Reading the interface between a minibinder and a bacterial aminopeptidase

The surface this binder covers, on an aminopeptidase from Bacilli, is built largely from loops and the helices beside them. It mixes tryptophans and other nonpolar side chains with charged residues and backbone groups available for hydrogen bonding.

The target sequence is: MKIHNTVPYFLENFVPTEEFLRQYHEKFSPHFKEYFLYHCKNVDEKITKAIQIYPEKLCDIKESNDKIEGLIKQVQLTYEHKYDVEFTKDVHIIVGAFGSNAFTHRQIIPEVTFCLERLSAIDEHLEVIIAHEFGHVLHNILSDQEELSWSNLNWNSPFTWLLQEGCATYFSKQVTTAGEPVYFSYDDHGEEWLNFAKDHQSRIVSTFIEDINQQSPTKIFSEWFSINGGTHFGYTRLAYYIAYVVLERLIEKHGERKSVTIWKNPNFSNEVNQVLLELVR

The starting binder, a helical miniprotein of 91 residues, is: SDFMRQFDDPEEMLEAMIKKVEEALEEDGGNENLQIALELLLHFRATREYDDELMEDLQKRAAEDQSNSESNKTAKLAITVLNFLYFYGKH

Here is the predicted structure of the unmutated complex.
């Protein structure tokens, strides 16, 4: 596993101009390819706004950059020891244009990118977001060991997305110690969101089931998994809470290994749907 | 063996999928599901977008054909193309 850190160049050479950003993006183009293709929409508009915001973010970006490679190594080693696996894919550290904060690449065993302009500089927060992304990689490694058919998986299913996010959150809790809201928000602002999700779980899950039965997968993703949704309740990304409680219930039924790899089974969607129905009661 | 698992580079995977559908069309040039699948792949290669309506139409058509023993192989390939496009292009 190699870590490609572009941030020292950004910090040393930054001027708040479009010309600087073009030079930076071109110099590190392999490390920005996935980001600009899939994780930063409306790039021209976002770049214009980012130039105005970067000056006030430089101190936090520098503080995060001073820590992040050490924290990545710490999380990597903890996972490898606990699960007897090896992380071999590269990690990219960039200053993005306020798109996604972190993501796995479009690969079966994926690379990971962290976008420091969107991350909290607090150690606990960084550890959790790092563990969340490596949790996705671990989920795919374990599923590959169980001989999952990647070509036959329904990548356009809310049930698939629930398992992916539930596993990433679950695994991150196994290798870090943080306040519970941090596992969903990656910052100090998640307590209200989490209390609402817990206090209204039955109604939230019932509405999610209704949307699964009535809405397109694209609309379900936007409402429940994206920062751009949250029209039902005024809170975005509520599927991340649903995903975690669904996975906890699956683990109670089947144990950890079978639950995280349950998507290999033809009845996977039925298993998840039954847990959703149980959660409504 | 898994088609998508053979590739680390998503661009190599896309080109290999296009080639696989083109070869299947040489054997069955009248197959409407494979023609639609190829159209979706070529459009995605050019634009990095796909037509949600056409994707959904192909999924319904391929699912209906899976029970037919003569079209089961080409229906499976069409479904594999859809799964690939959702993995590679969406979100």
């Amino acid at each position: 596993m190699k870590i490609h850190n572009t941030v020292p160049y950004f910090l040393e050479n930054f001027v708040p101009t479009e010309e600087f950003l073009r030079q930076y993006h071109e110099k590190f183009s392999p490390h920005f390819k996935e980001y600009f293709l899939y994780h930063c929409k409306n790039v021209d508009e976002k770049i214009t706004k980012a130039i105005q915001i970067y000056p006030e973010k430089l101190c936090d970006i520098k503080e995060s950059n001073d820590k992040i490679e050490g924290l990545i190594k710490q999380v990597q080693l903890t996972y490898e020891h606990k699960y007897d696996v090896e992380f071999t894919k590269d990690v990219h550290i960039i200053v993005g244009a306020f798109g996604s904060n972190a993501f796995t690449h479009r690969q079966i065993i994926p690379e990971v990118t962290f976008c420091l302009e969107r991350l909290s500089a607090i150690d606990e927060h960084l550890e959790v977001i790092i563990a969340h992304e490596f949790g996705h990689v671990l989920h795919n490694i374990l599923s590959d060991q169980e001989e999952l058919s990647w070509s036959n998986l329904n990548w356009n299913s809310p049930f698939t997305w629930l398992l992916q996010e539930g596993c990433a959150t679950y695994f991150s809790k196994q290798v870090t110690t943080a306040g519970e809201p941090v596992y969903f928000s990656y910052d100090d602002h998640g307590e209200e969101w989490l209390n609402f999700a817990k206090d209204h779980q039955s109604r939230i899950v019932s509405t999610f089931i209704e949307d699964i039965n009535q809405q397109s997968p694209t609309k379900i993703f936007s409402e429940w998994f994206s920062i751009n949704g949250g029209t039902h309740f005024g809170y975005t990304r509520l599927a991340y809470y649903i995903a975690y409680v669904v996975l906890e219930r699956l683990i109670e039924k089947h144990g950890e290994r079978k639950s995280v790899t349950i998507w290999k089974n033809p009845n996977f969607s039925n298993e998840v749907n039954q847990v959703l129905l149980e959660l409504v009661r | 063996s898994d088609f998508m698992r053979q590739f680390d580079d998503p661009e190599e995977m896309l080109e290999a999928m296009i080639k696989k559908v083109e070869e299947a069309l040489e054997e069955d040039g009248g197959n409407e599901n494979l023609q639609i699948a190829l159209e979706l792949l070529l459009h995605f290669r050019a634009t990095r977008e796909y037509d949600d309506e056409l994707m959904e139409d192909l999924q319904k058509r391929a699912a209906e054909d899976q029970s037919n023993s003569e079209s089961n192989k080409t229906a499976k390939l069409a479904i594999t193309v859809l799964n690939f496009l959702y993995f590679y292009g969406k979100h």

All structures and changes in binding described here are predictions, not measurements.

At the start, the binder engages the target with both ends of its chain. Near the N-terminus, its D2, F3 and M4 hydrogen-bond to target S151, while its R5 and D8 form salt bridges with target D144 and K89, respectively. At the other end, the fourth helix and its tail lie against target R106 to I108, W155 and N156. Each candidate carries a mutation in the binder and is compared with the reference, the best design up to that point.

The first mutation, Y to L at position 86 in the fourth helix, is inferior by the score. The tyrosine rests against target W155 and N156, and leucine keeps both partners, so the contacts alone do not explain the loss. A broad, flat ring may simply cover this patch better than a smaller, branched side chain.

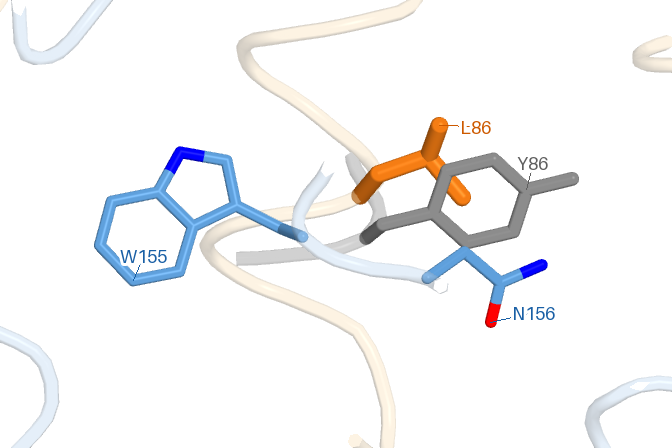
Y to L at position 86, with the old side chain in gray, the new one in orange, and target W155 and N156 in blue. In every panel, a dashed line is a polar contact in that particular model; some don't hold up in repeat predictions, and the text doesn't count them.

Next door, F to M at position 87 makes the design less likely to bind, by the model. The phenylalanine nestles among target R106, Q107, I108 and W155. Methionine still touches the last three and hydrogen-bonds to R106 through its backbone, but binder M4 loses its packing against target I108 and W150. A flexible chain may support the neighboring N-terminal contacts less well than a rigid ring.

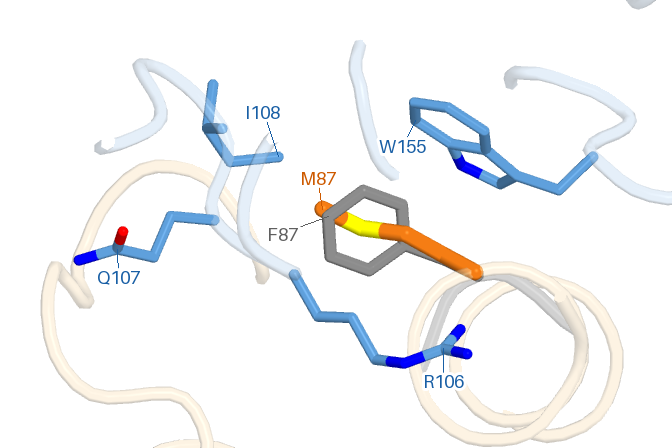
F to M at position 87, beside target R106, Q107, I108 and W155.

With F to Y at position 87, the candidate is far inferior by the score. The model cannot place this binder reliably, so there are no new contacts to read. Tyrosine adds only a hydroxyl to the ring, which suggests that the site around target I108 and W155 lacks either room or a hydrogen-bonding partner for that group.

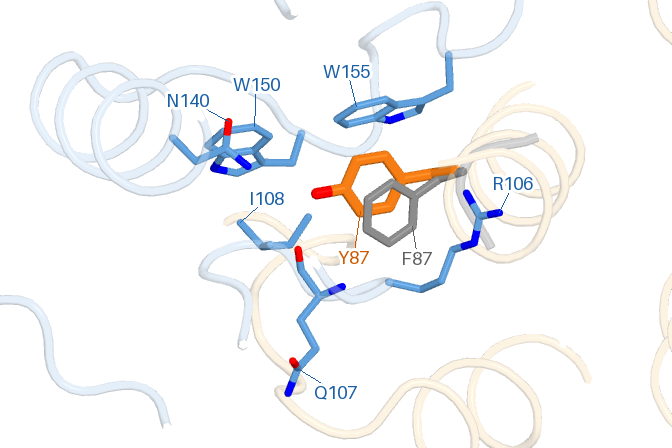
F to Y at position 87, laid onto the reference pose near target R106, Q107, I108, N140, W150 and W155.

Changing F to L at position 87 gives an inferior score. Leucine makes a backbone hydrogen bond to target R106 but retains only W155 among the ring's packing partners. Binder M4 loses target W150, and new contacts from binder N83 to target W155 and from binder Y88 to target Y38 evidently do not compensate. Together, these substitutions suggest that the site prefers an aromatic ring without a polar tip. The starting design remains the reference.

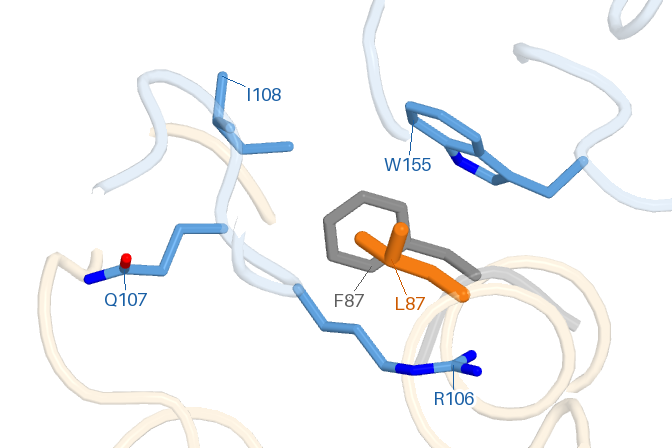
F to L at position 87, with target R106, Q107, I108 and W155.

In the tail just beyond the helix, Y to M at position 88 is superior by the score. Tyrosine lies against target R106, and methionine keeps that contact while adding a hydrogen bond to R106 from its backbone. Since either residue has the same backbone groups, the benefit is probably indirect: a slimmer side chain may let the tail settle closer to the arginine. This candidate becomes the reference, and M88 is carried forward.

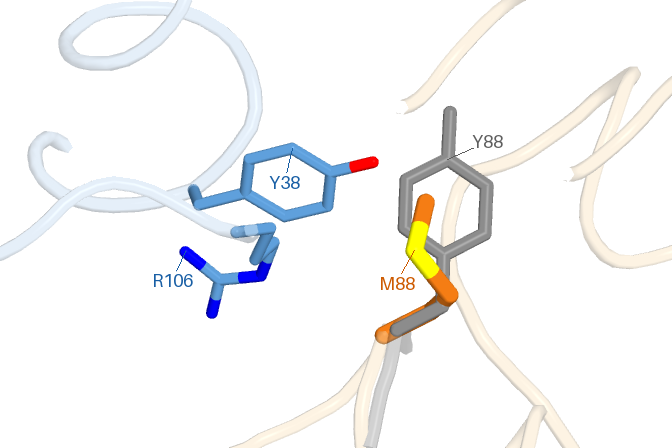
Y to M at position 88, near target Y38 and R106.

R to K at position 48, in the loop after the second helix, leaves the score about level. In the reference, the arginine packs against target L37 and Y38 and hydrogen-bonds to Y38. Lysine preserves the packing and the positive charge without the hydrogen bond, so that bond appears to contribute little. The reference keeps R48.

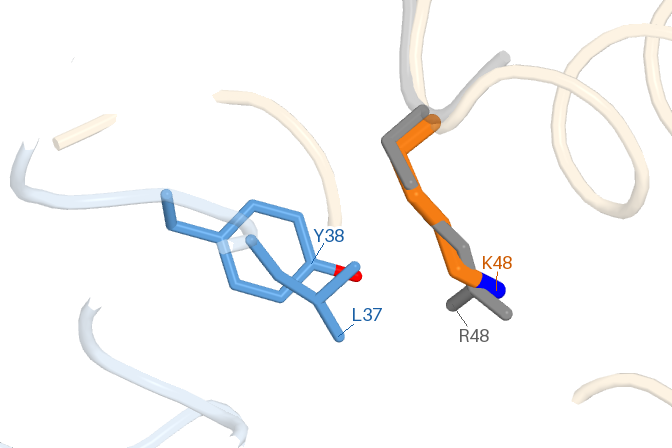
R to K at position 48, beside target L37 and Y38.

On the third helix, E to R at position 56 makes binding far less likely, by the model. The glutamate only grazes target S216 and P217, and the arginine variant has no dependable predicted placement. A longer side chain of opposite charge might crowd the target or disturb the binder itself, but such faint original contacts cannot establish the cause.

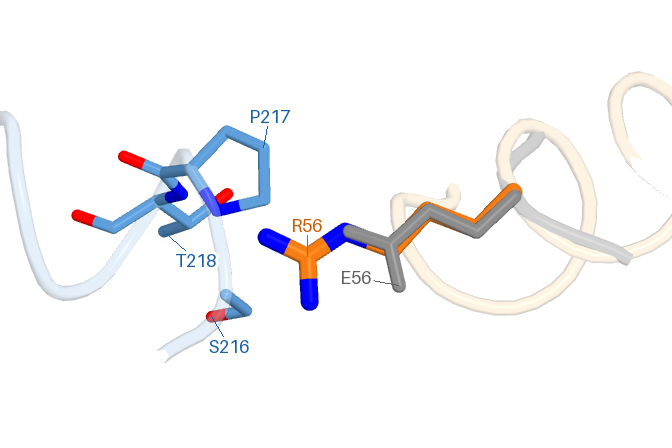
E to R at position 56, laid onto the reference pose near target S216, P217 and T218.

The candidate with E to Q at position 49 is about as likely to bind as the reference, by the model. Neither residue makes a lasting contact with the target from this loop position. Replacing the acid with a neutral amide of similar shape seems to matter little here, and the mutation is not kept.

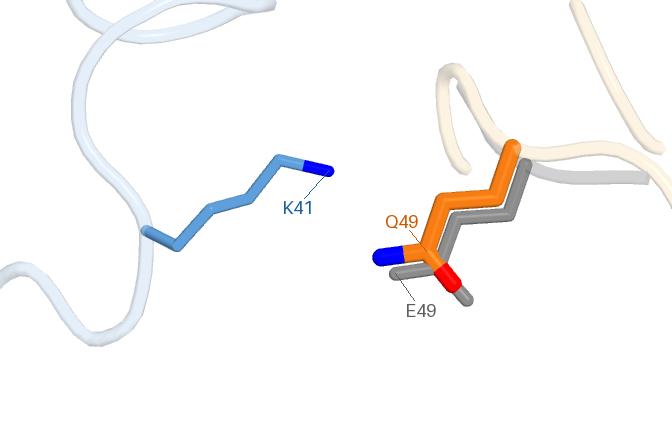
E to Q at position 49, shown with target K41.

Back on the third helix, E to S at position 56 is roughly equivalent by the score. Serine gives up the glancing contact with target S216 and P217 at no evident cost. The glutamate's charge therefore looks dispensable, and the earlier trouble with arginine probably comes from the bulk or positive charge it introduces. E56 stays in the reference.

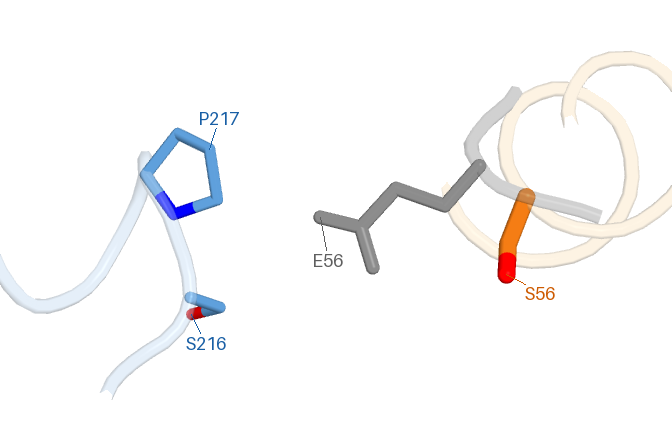
E to S at position 56, near target S216 and P217.

In the tail, K to R at position 90 produces no clear change in the score. The reference lysine hydrogen-bonds to target T104 and meets target R106 through both packing and a backbone hydrogen bond. Arginine instead hydrogen-bonds to target N156 and leans on target W161. One set of contacts apparently replaces another of similar worth, and K90 is retained.

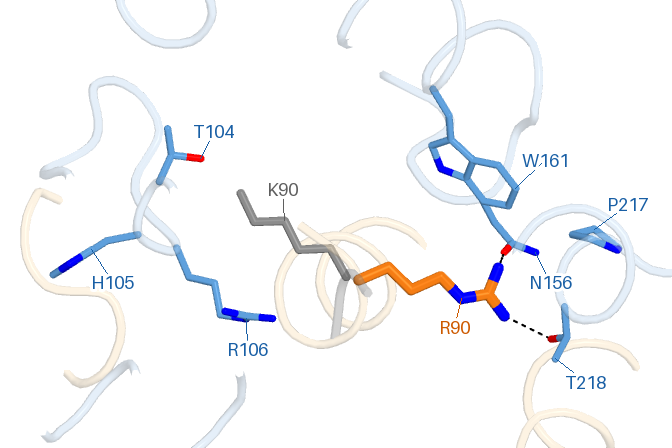
K to R at position 90, among target T104, R106, N156 and W161.

Q to E at position 59, in the third helix, makes the design more likely to bind, by the model. Glutamine has no persistent partner on the target, whereas glutamate hydrogen-bonds to target N156, whose amide is a suitable donor for a carboxylate. The binder also shifts. Its M4 trades target W150 for W155, its Y50 reaches target T218, and its T80 meets target S151, while its Y86 leaves target W155 and N156. The gain may owe as much to this repositioning as to the new bond. E59 joins M88 in the new reference.

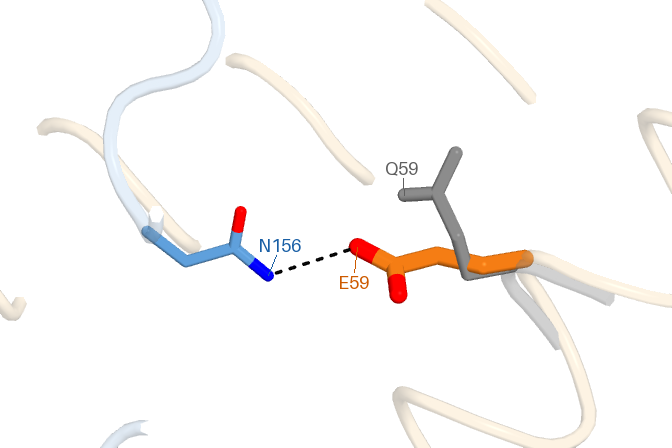
Q to E at position 59, beside target N156.

At the C-terminus, H to F at position 91 scores on a par with the reference. The histidine packs against target F103 and H136 and hydrogen-bonds to H136 and E165. Phenylalanine, whose ring cannot make such bonds, lies instead against target W161, E165, F221 and F225, with a backbone hydrogen bond to target H39. Elsewhere, binder E11 gains a salt bridge with target R106, but binder L85 and Y86 lose their backbone bonds to it, and binder R48 brings a like charge nearby. Gains and losses plausibly cancel, and H91 stays.

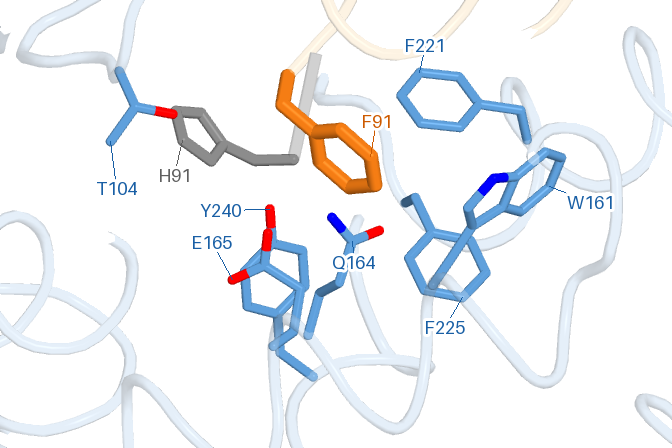
H to F at position 91, with target W161, E165, F221 and F225.

G to S at position 89, also in the tail, is inferior by the score. Glycine only brushes target H39, F103, T104 and R106, and serine brushes R106 alone. The binder moves, partly undoing the arrangement that came with E59: its M4 returns from target W155 to W150, its Y86 returns to target W155 and N156, and its Y50 packing and D52 hydrogen bond to target T218 are lost. Glycine may permit a backbone bend or a close approach that serine cannot. The mutation is discarded.

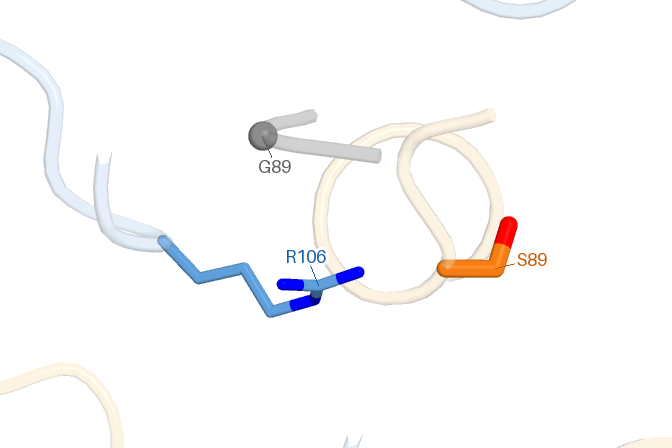
G to S at position 89 near target R106, with the old binder laid onto the new pose.

In the second helix, F to I at position 44 leaves the modelled likelihood of binding essentially unchanged. Phenylalanine rests on target Y38, while isoleucine finds no stable partner. Binder R48 loses its hydrogen bond to Y38, and binder L85 and Y86 lose theirs to target R106. A new salt bridge from binder E11 to R106 and a hydrogen bond from binder T80 to the backbone of target S151 may offset these losses. F44 is retained.

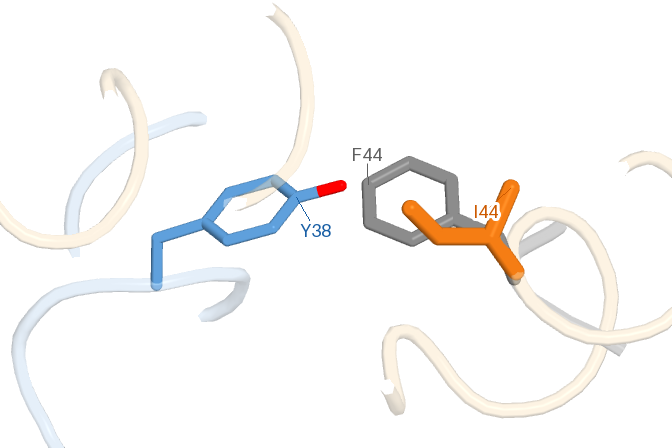
F to I at position 44, beside target Y38.

The best design overall carries two mutations, Y to M at position 88 and Q to E at position 59. It is far superior to the start by the score, and its interface is predicted with confidence.

Its sequence is: SDFMRQFDDPEEMLEAMIKKVEEALEEDGGNENLQIALELLLHFRATREYDDELMEDLEKRAAEDQSNSESNKTAKLAITVLNFLYFMGKH

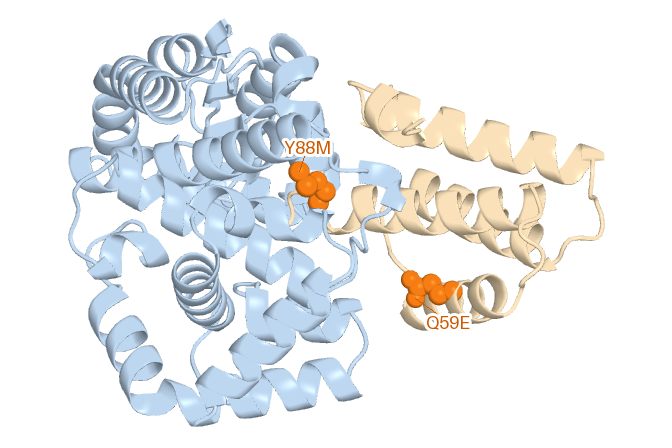
The whole final complex, with the target in pale blue, the binder in pale orange, and the mutated side chains E59 and M88 as orange spheres.

The predictions favor a binder that covers the patch around target I108 and W155 with nonpolar side chains and surrounds it with polar contacts. In the final pose, binder F84 occupies the site first held by F87, which now lies against target W155, N156, W161, P217 and F221. Phenylalanine is preferred at position 87 over methionine, leucine and especially tyrosine, and tyrosine at 86 over leucine, although those comparisons come from the starting arrangement. The binder's N-terminal hydrogen bonds to target S151 and salt bridges to target D144 and K89 appear in both the starting and final designs, but no mutation tests them.

Beyond that patch, the predictions favor methionine at binder position 88, with nearby backbone bonded to target R106, glycine at 89, and glutamate at 59 facing target N156. Positions 44, 48, 49, 90 and 91 tolerate the substitutions tried, as position 56 tolerates serine, without a clear benefit. The changes to avoid most, by the model, are tyrosine at 87 and arginine at 56.